The surface this binder covers is a patch of short strands and adjoining loops, presenting a glutamate, an asparagine, several arginines and two tyrosines. It belongs to an SH3 domain-containing protein from Actinomadura, and the sequence used may be just one domain of it.

Target sequence: MRSTIRTGIALSISGLATGGLALLAPASEAQVTTAPTSVAVAQRPPVCRYTVEARHGLHVRQKPGGRILGVLPNGKIIFADCRATHGWVQLRGGVKQKFVGKYVAHRYLARY

The binder is a nanobody, which starts as: QVQLVESGGGLVQAGGSLRLACIASGRTISGYRMAWFRQAPGKEREFVAAIGLFNNIAYYGESVKGRFTISRDNAKNTVYLQMNRLKPEDTAVYFCAASRRPGGTVGDPEDADFWGQGTQVTVSS

Here is the predicted structure of the unmutated complex.
Amino acid sequence: MRSTIRTGIALSISGLATGGLALLAPASEAQVTTAPTSVAVAQRPPVCRYTVEARHGLHVRQKPGGRILGVLPNGKIIFADCRATHGWVQLRGGVKQKFVGKYVAHRYLARY
Amino acid sequence: QVQLVESGGGLVQAGGSLRLACIASGRTISGYRMAWFRQAPGKEREFVAAIGLFNNIAYYGESVKGRFTISRDNAKNTVYLQMNRLKPEDTAVYFCAASRRPGGTVGDPEDADFWGQGTQVTVSS
Repeated sequence: MRSTIRTGIALSISGLATGGLALLAPASEAQVTTAPTSVAVAQRPPVCRYTVEARHGLHVRQKPGGRILGVLPNGKIIFADCRATHGWVQLRGGVKQKFVGKYVAHRYLARY
Repeated sequence: QVQLVESGGGLVQAGGSLRLACIASGRTISGYRMAWFRQAPGKEREFVAAIGLFNNIAYYGESVKGRFTISRDNAKNTVYLQMNRLKPEDTAVYFCAASRRPGGTVGDPEDADFWGQGTQVTVSS
């Protein structure tokens, strides 16, 4: 038996921080159209600018901790995701096209 | 344990130059990102310049870019800040700082592990 109780209830509650104006039912039209907002939530993770701080260069890998595909030189300016997942980030720019979407260890990237 | 001592501050006329030094003791600075921050009365501490680990790559705050130069002399365990074309707005206490590890966010004072006591720079009009 697997009932997912989630059931849309949660929705209404979180949306209700409307300053107690719930009563603005007109706010009804309010469904408020989250549309504009949802569009703005464009779904891509933020990208940050970094300098490589790795004495002997920084390995580019197919997967986190995986096969080495190449090396970014110390001092190179690159663009990658702002948030690491388990210490790894994906490259987004400032690198050869073949390295876009590949992984580097985040600890050797100085954000500025 | 790293101790940082700044020197070279003083009074200078607008348009002039000063060279600050930050002498480190206790450990070598070669494994640290070294930085300068400044604080004017009533203002928050502002990032001035940094020099990275392993590579001497320099970073500058927008207000000083092109006028200030940071450098490192590992043999003397010293970091310098050459300040040219000084303006009254550069008047502040200048602090040296050190960050132990690579990465992080350059220019964030919370990224610094060690601080000097500061040296006063006053630029008269």

Residues are numbered sequentially along each chain, without an antibody numbering scheme. Every complex here is a computed model, and every binding outcome is a prediction drawn from it.

At the start, the binder's R33 in CDR1 forms a salt bridge with target E53. CDR2 lies against target E53 to R55, N74, G75 and Y112. CDR3 touches target Y108 and Y112, and its backbone hydrogen-bonds to target E53 and R111.

Trial 1: what happens when N55->S/I57->V/T105->I/G107->P alters CDR2 and CDR3 together?

Result: Predicted affinity falls sharply. Beforehand, binder I57 rests on target G75, while binder N55 and T105 only graze the target and G107 has no lasting contact. The variant cannot be placed reliably, so its contacts offer no explanation. Proline may restrict the CDR3 backbone, but no mutation is tested alone here.

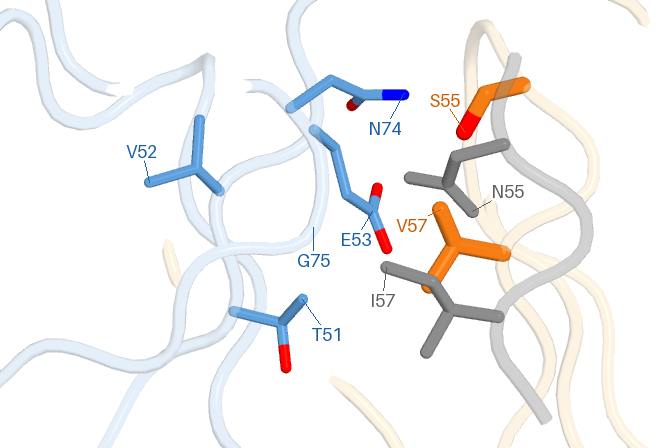
N55->S/I57->V near target E53, N74 and G75, with old side chains gray, new ones orange and target residues blue. The close-ups each come from a single predicted structure, whose polar contacts are dashed; a bond that most other predictions lack is treated as absent in the text.

Trial 2: how does the starting design respond to Y59->L/G103->P?

Result: Predicted binding is reduced, and the model finds no dependable pose. Binder Y59 originally leans on target Y112, and the backbone of binder G103 hydrogen-bonds to target E53. Proline has no amide hydrogen to donate, which could cost that bond, though the leucine may also contribute.

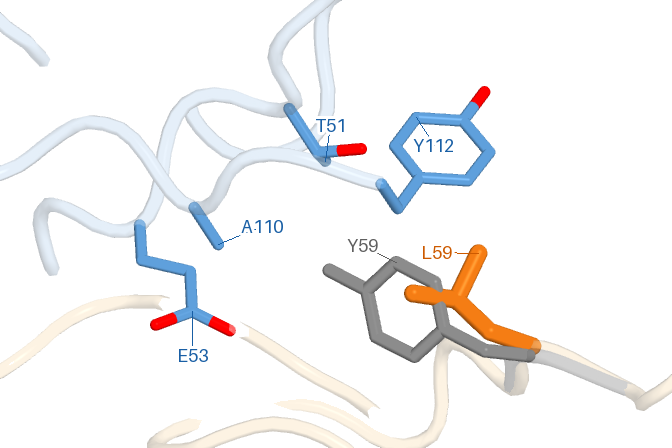
Y59->L laid onto the earlier pose, near target T51, E53 and Y112.

Trial 3: what comes of L53->N, which puts a polar side chain of similar size into CDR2?

Result: Predicted binding is improved, and this becomes the best design so far. The leucine's contact with target E53 gives way to a hydrogen bond from the backbone of binder N53 to target N74. Binder T105 settles against target R111, while binder F54 loses its own backbone bond to N74 and binder I57 eases off target G75. Since the new bond uses the backbone, the benefit may come from how the loop sits.

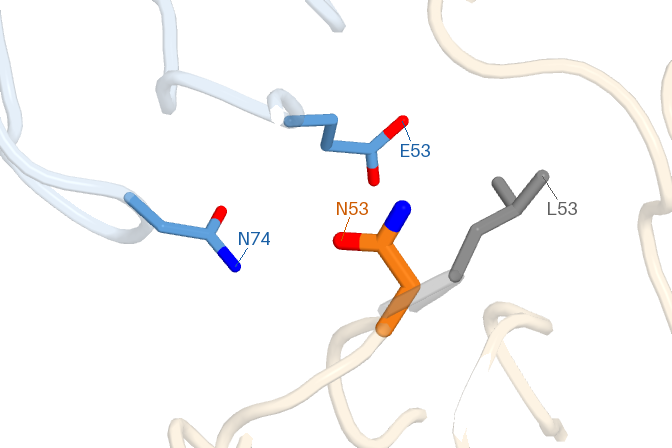
L53->N beside target E53 and N74.

Trial 4: with N53 carried forward in the binder, what does N55->S do alone?

Result: The mutation is predicted to be harmful. In the best design so far, binder N55 hydrogen-bonds to target N74. Serine lies against target E53 instead, and the pose shifts. Binder N53 loses its bond to N74 and binder F54 leaves target R55, and new bonds from binder Y59 and Y60 do not make up the difference. Serine may be too short to hold the asparagine's link.

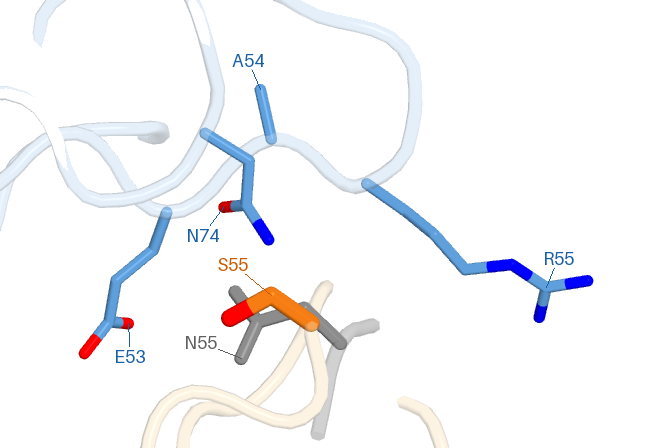
N55->S near target E53, R55 and N74, with the old binder laid onto the new pose.

Trial 5: what if F54->L trades an aromatic ring in CDR2 for a branched side chain?

Result: Predicted affinity falls steeply. Leucine still touches target R55 and also reaches target E53, but the backbone bonds from binder N53 to target N74 and from binder G103 to E53 disappear. A flat ring can lie along an arginine, and that fit probably helps hold both loops in position.

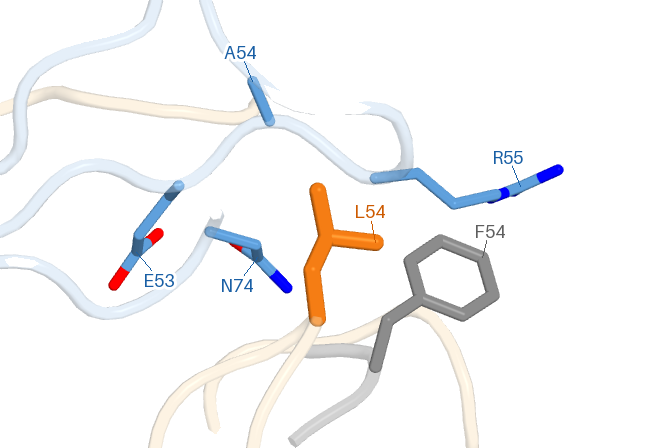
F54->L among target E53, A54, R55 and N74.

Trial 6: where does N53->S/F54->Y/G104->N/V106->W take the design?

Result: Predicted binding is greatly reduced, with no trustworthy placement of the binder. All four original residues touch the target, and binder G104 and V106 both pair their backbones with that of target R111. Larger side chains might crowd this close pairing, although the CDR2 mutations cannot be separated from them here.

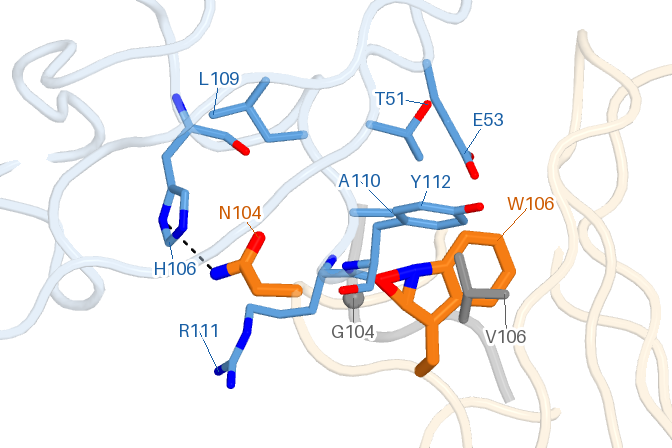
V106->W/G104->N near target A110, R111 and Y112.

Trial 7: what is the effect of N55->L/R100->D, a hydrophobic swap together with a charge reversal?

Result: The pair is predicted to be very harmful, and the pose becomes uncertain. Leucine's side chain cannot reproduce the hydrogen bond from binder N55 to target N74, a plausible cause. Binder R100 has no stable contact with the target, so any effect of aspartate there may be indirect.

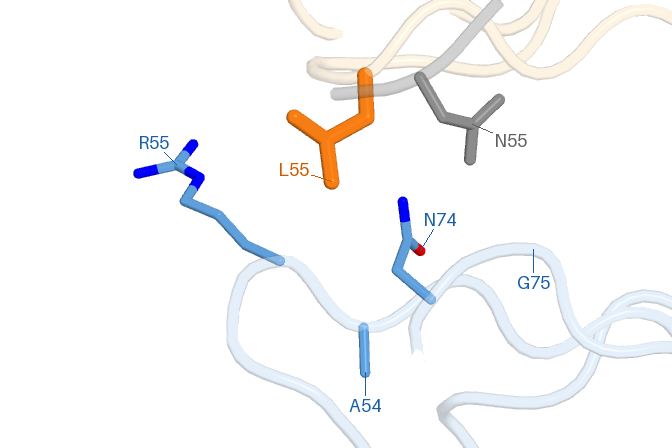
N55->L near target R55, N74 and G75.

Trial 8: how does N56->D/I57->V/T105->V/A112->Y fare?

Result: Predicted affinity rises, and all four mutations join the best design so far. Binder V57 sits against target G75, which isoleucine only brushes, and binder V105 keeps threonine's contact with target R111. Binder positions 56 and 112 make no consistent contact before or after. A closer fit at G75 may help, but the contacts change too little to explain the gain or assign it to one mutation.

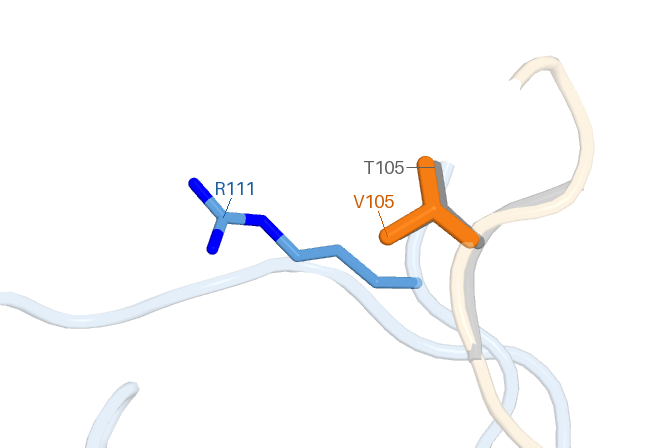
T105->V beside target R111.

Trial 9: on that new background, what follows from Y59->I/R101->H?

Result: Predicted binding is improved, and both mutations are kept. Binder I59 gives up tyrosine's hydrogen bond to target T51 but stays in contact with target T51 and Y112. Binder position 101 only skims target E53 with either residue. A compact hydrophobic side chain may suit the threonine and the tyrosine ring, though the histidine could share in the gain.

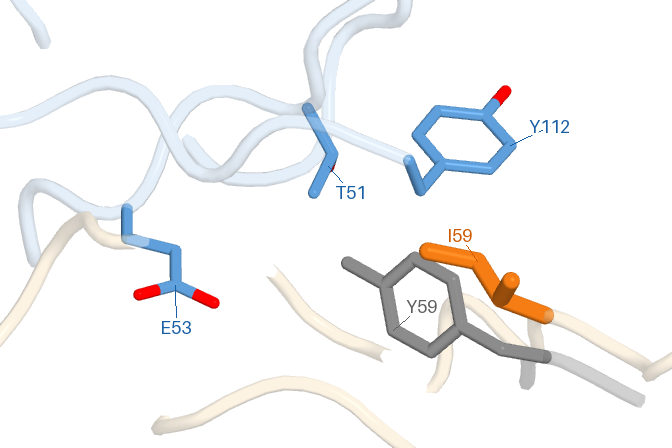
Y59->I near target T51, E53 and Y112.

Trial 10: how does the interface take R33->K/P102->D?

Result: There is a large fall in predicted affinity, and no clear pose emerges. Binder R33 forms the salt bridge with target E53, and binder P102 rests on target Y108. Lysine keeps the charge but lacks arginine's reach and paired hydrogen bonds, while aspartate brings a negative charge near E53. Either could be responsible.

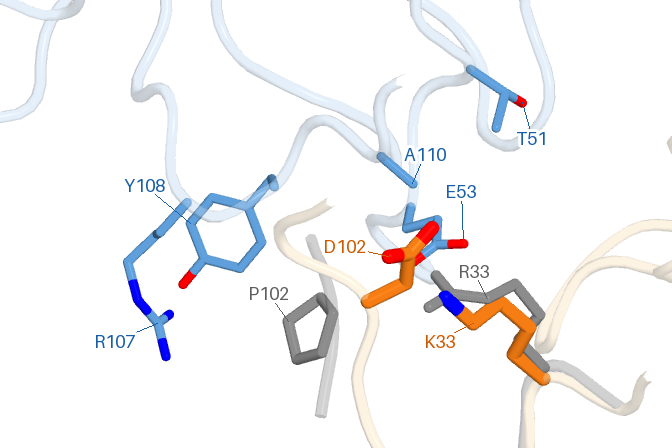
P102->D/R33->K laid onto the earlier pose, near target E53, R107 and Y108.

Trial 11: what do two hydrophobic replacements, N55->I/P102->F, bring?

Result: Predicted binding is much reduced. Binder I55 still touches target N74 but loses the hydrogen bond, and binder F102 meets target Y108 as proline does. The missing bond echoes trial 4 and suggests that touching N74 is not enough, although the bulk of phenylalanine may also count.

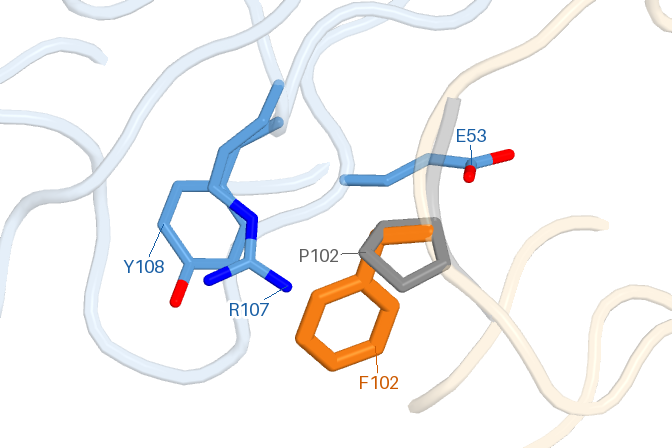
P102->F near target E53, R107 and Y108, with the old binder laid onto the new pose.

Trial 12: what happens when R33->L/F54->W/G103->V/V105->W changes all three CDRs?

Result: Predicted affinity drops heavily, and the model cannot settle on a complex. Binder R33 and G103 both hold target E53; leucine cannot form the salt bridge, and valine may distort the backbone that glycine allows. The tryptophans add bulk near target R55 and R111, with effects that remain unresolved.

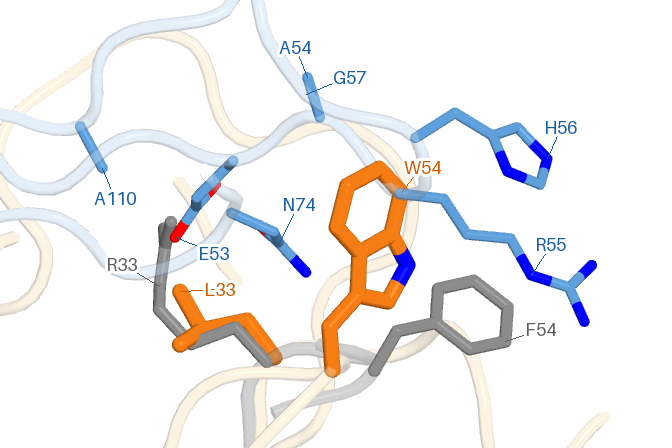
F54->W/R33->L laid onto the earlier pose, near target E53, R55 and N74.

Trial 13: what about N53->F/I59->E/G104->K/V105->L?

Result: The set is predicted to be strongly harmful, leaving no reliable pose to inspect. It puts charges at two uncharged contact points: binder I59, against target T51 and Y112, and binder G104, paired with the backbone of target R111. Binder N53, bonded to target N74, and the lightly engaged V105 change too, so this trial alone cannot locate the cause.

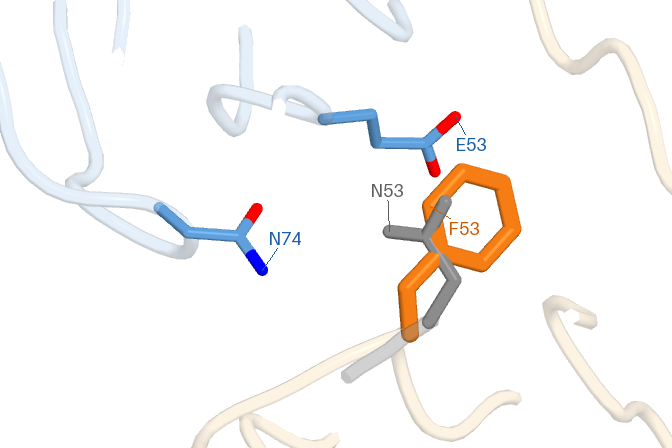
N53->F laid onto the earlier pose, beside target E53 and N74.

Trial 14: what does I59->E do by itself?

Result: Predicted binding is sharply reduced, again without a well-defined pose. Glutamate probably pays a high price for shedding water where isoleucine nestles against target T51 and Y112. This mutation could be enough to account for trial 13, though that does not clear the other three.

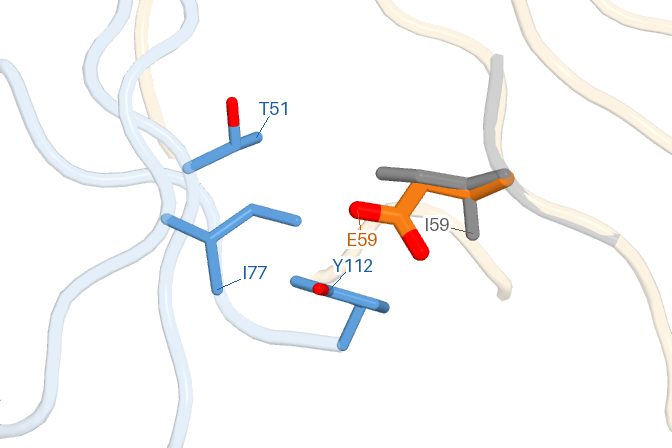
I59->E laid onto the earlier pose, near target T51, I77 and Y112.

Trial 15: what comes of adding a hydroxyl group with F54->Y?

Result: Predicted binding is essentially unchanged, and the binder keeps F54. Tyrosine lies against target R55 just as phenylalanine does. Set beside the leucine of trial 5, this suggests that the aromatic ring is the useful feature.

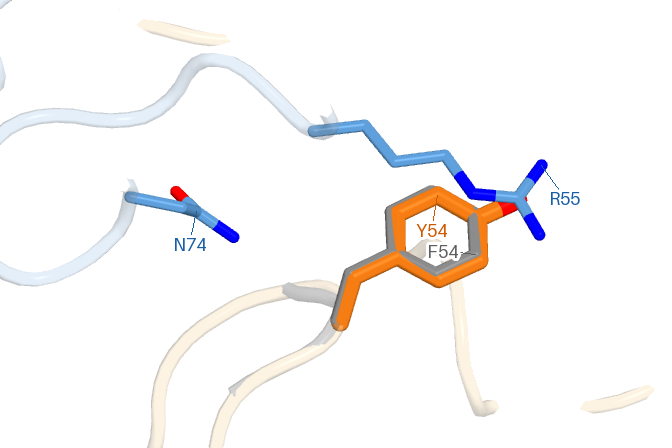
F54->Y beside target R55 and N74.

Trial 16: how does N53->F behave on its own?

Result: It is predicted to be harmless but brings no clear gain, so binder N53 stays. Phenylalanine retains the backbone bond to target N74 and adds contact with target E53, while binder F54 gains a backbone bond to N74. Asparagine and phenylalanine share a bond that the starting leucine lacks, so backbone placement may matter more here than polarity.

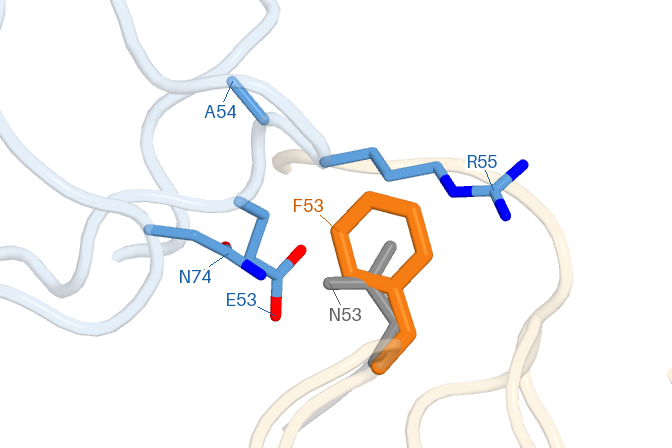
N53->F among target E53, A54, R55 and N74.

Trial 17: where does R33->V/N55->S/P102->V/G104->P lead?

Result: Predicted affinity falls a long way, and the binder adopts a different pose. Binder V33 has no regular contact, so its salt bridge is gone. Binder S55 bonds to the backbone of target I68, binder V102 bonds to target R61, and binder P104 leaves target R111 for H59, A105 and Y108. These new contacts apparently cannot replace the original network.

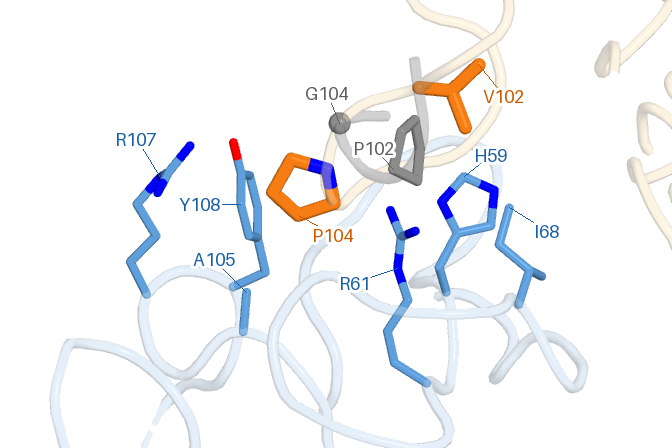
G104->P/P102->V near target H59, R61 and Y108, with the old binder laid onto the new pose.

The best design overall comes from trial 9. It carries L53->N/N56->D/I57->V/Y59->I/R101->H/T105->V/A112->Y, its interface is modelled with confidence, and its predicted binding is greatly improved over the start.

Final sequence: QVQLVESGGGLVQAGGSLRLACIASGRTISGYRMAWFRQAPGKEREFVAAIGNFNDVAIYGESVKGRFTISRDNAKNTVYLQMNRLKPEDTAVYFCAASRHPGGVVGDPEDYDFWGQGTQVTVSS

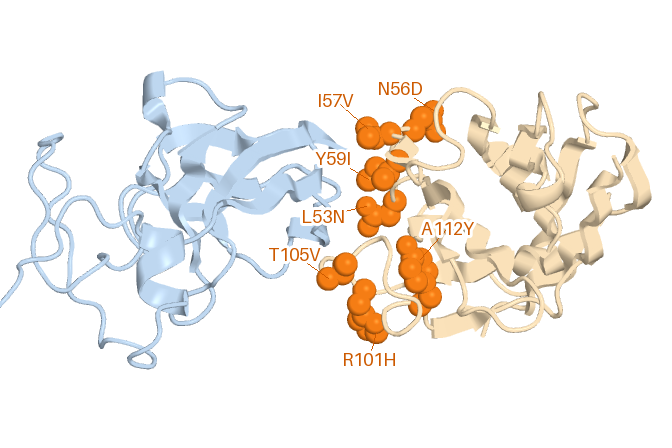
The final complex, with the target pale blue, the binder pale orange and side chains that differ from the start as orange spheres.

What, then, does this target want from a binder? The predictions favor holding target E53 with an arginine at binder position 33 and a glycine backbone at 103. They favor pairing binder G104 and V106 with the backbone of target R111, with binder P102 against target Y108. These binder positions change only in combinations, so their individual importance is inferred.

In CDR2, single mutations give firmer evidence. The predictions favor phenylalanine or tyrosine at 54 against target R55, asparagine at 55 to hydrogen-bond with target N74, and asparagine or phenylalanine at 53, with its backbone bonded to the same residue. Isoleucine at 59 appears to suit target T51 and Y112, and valine at 57 covers target G75, though both arrive alongside other mutations.

The predictions argue against glutamate at binder position 59, leucine at 54 and giving up the asparagine at 55. Less certainly, they also argue against replacing binder R33 or putting bulky or rigid residues in place of binder G103 and G104.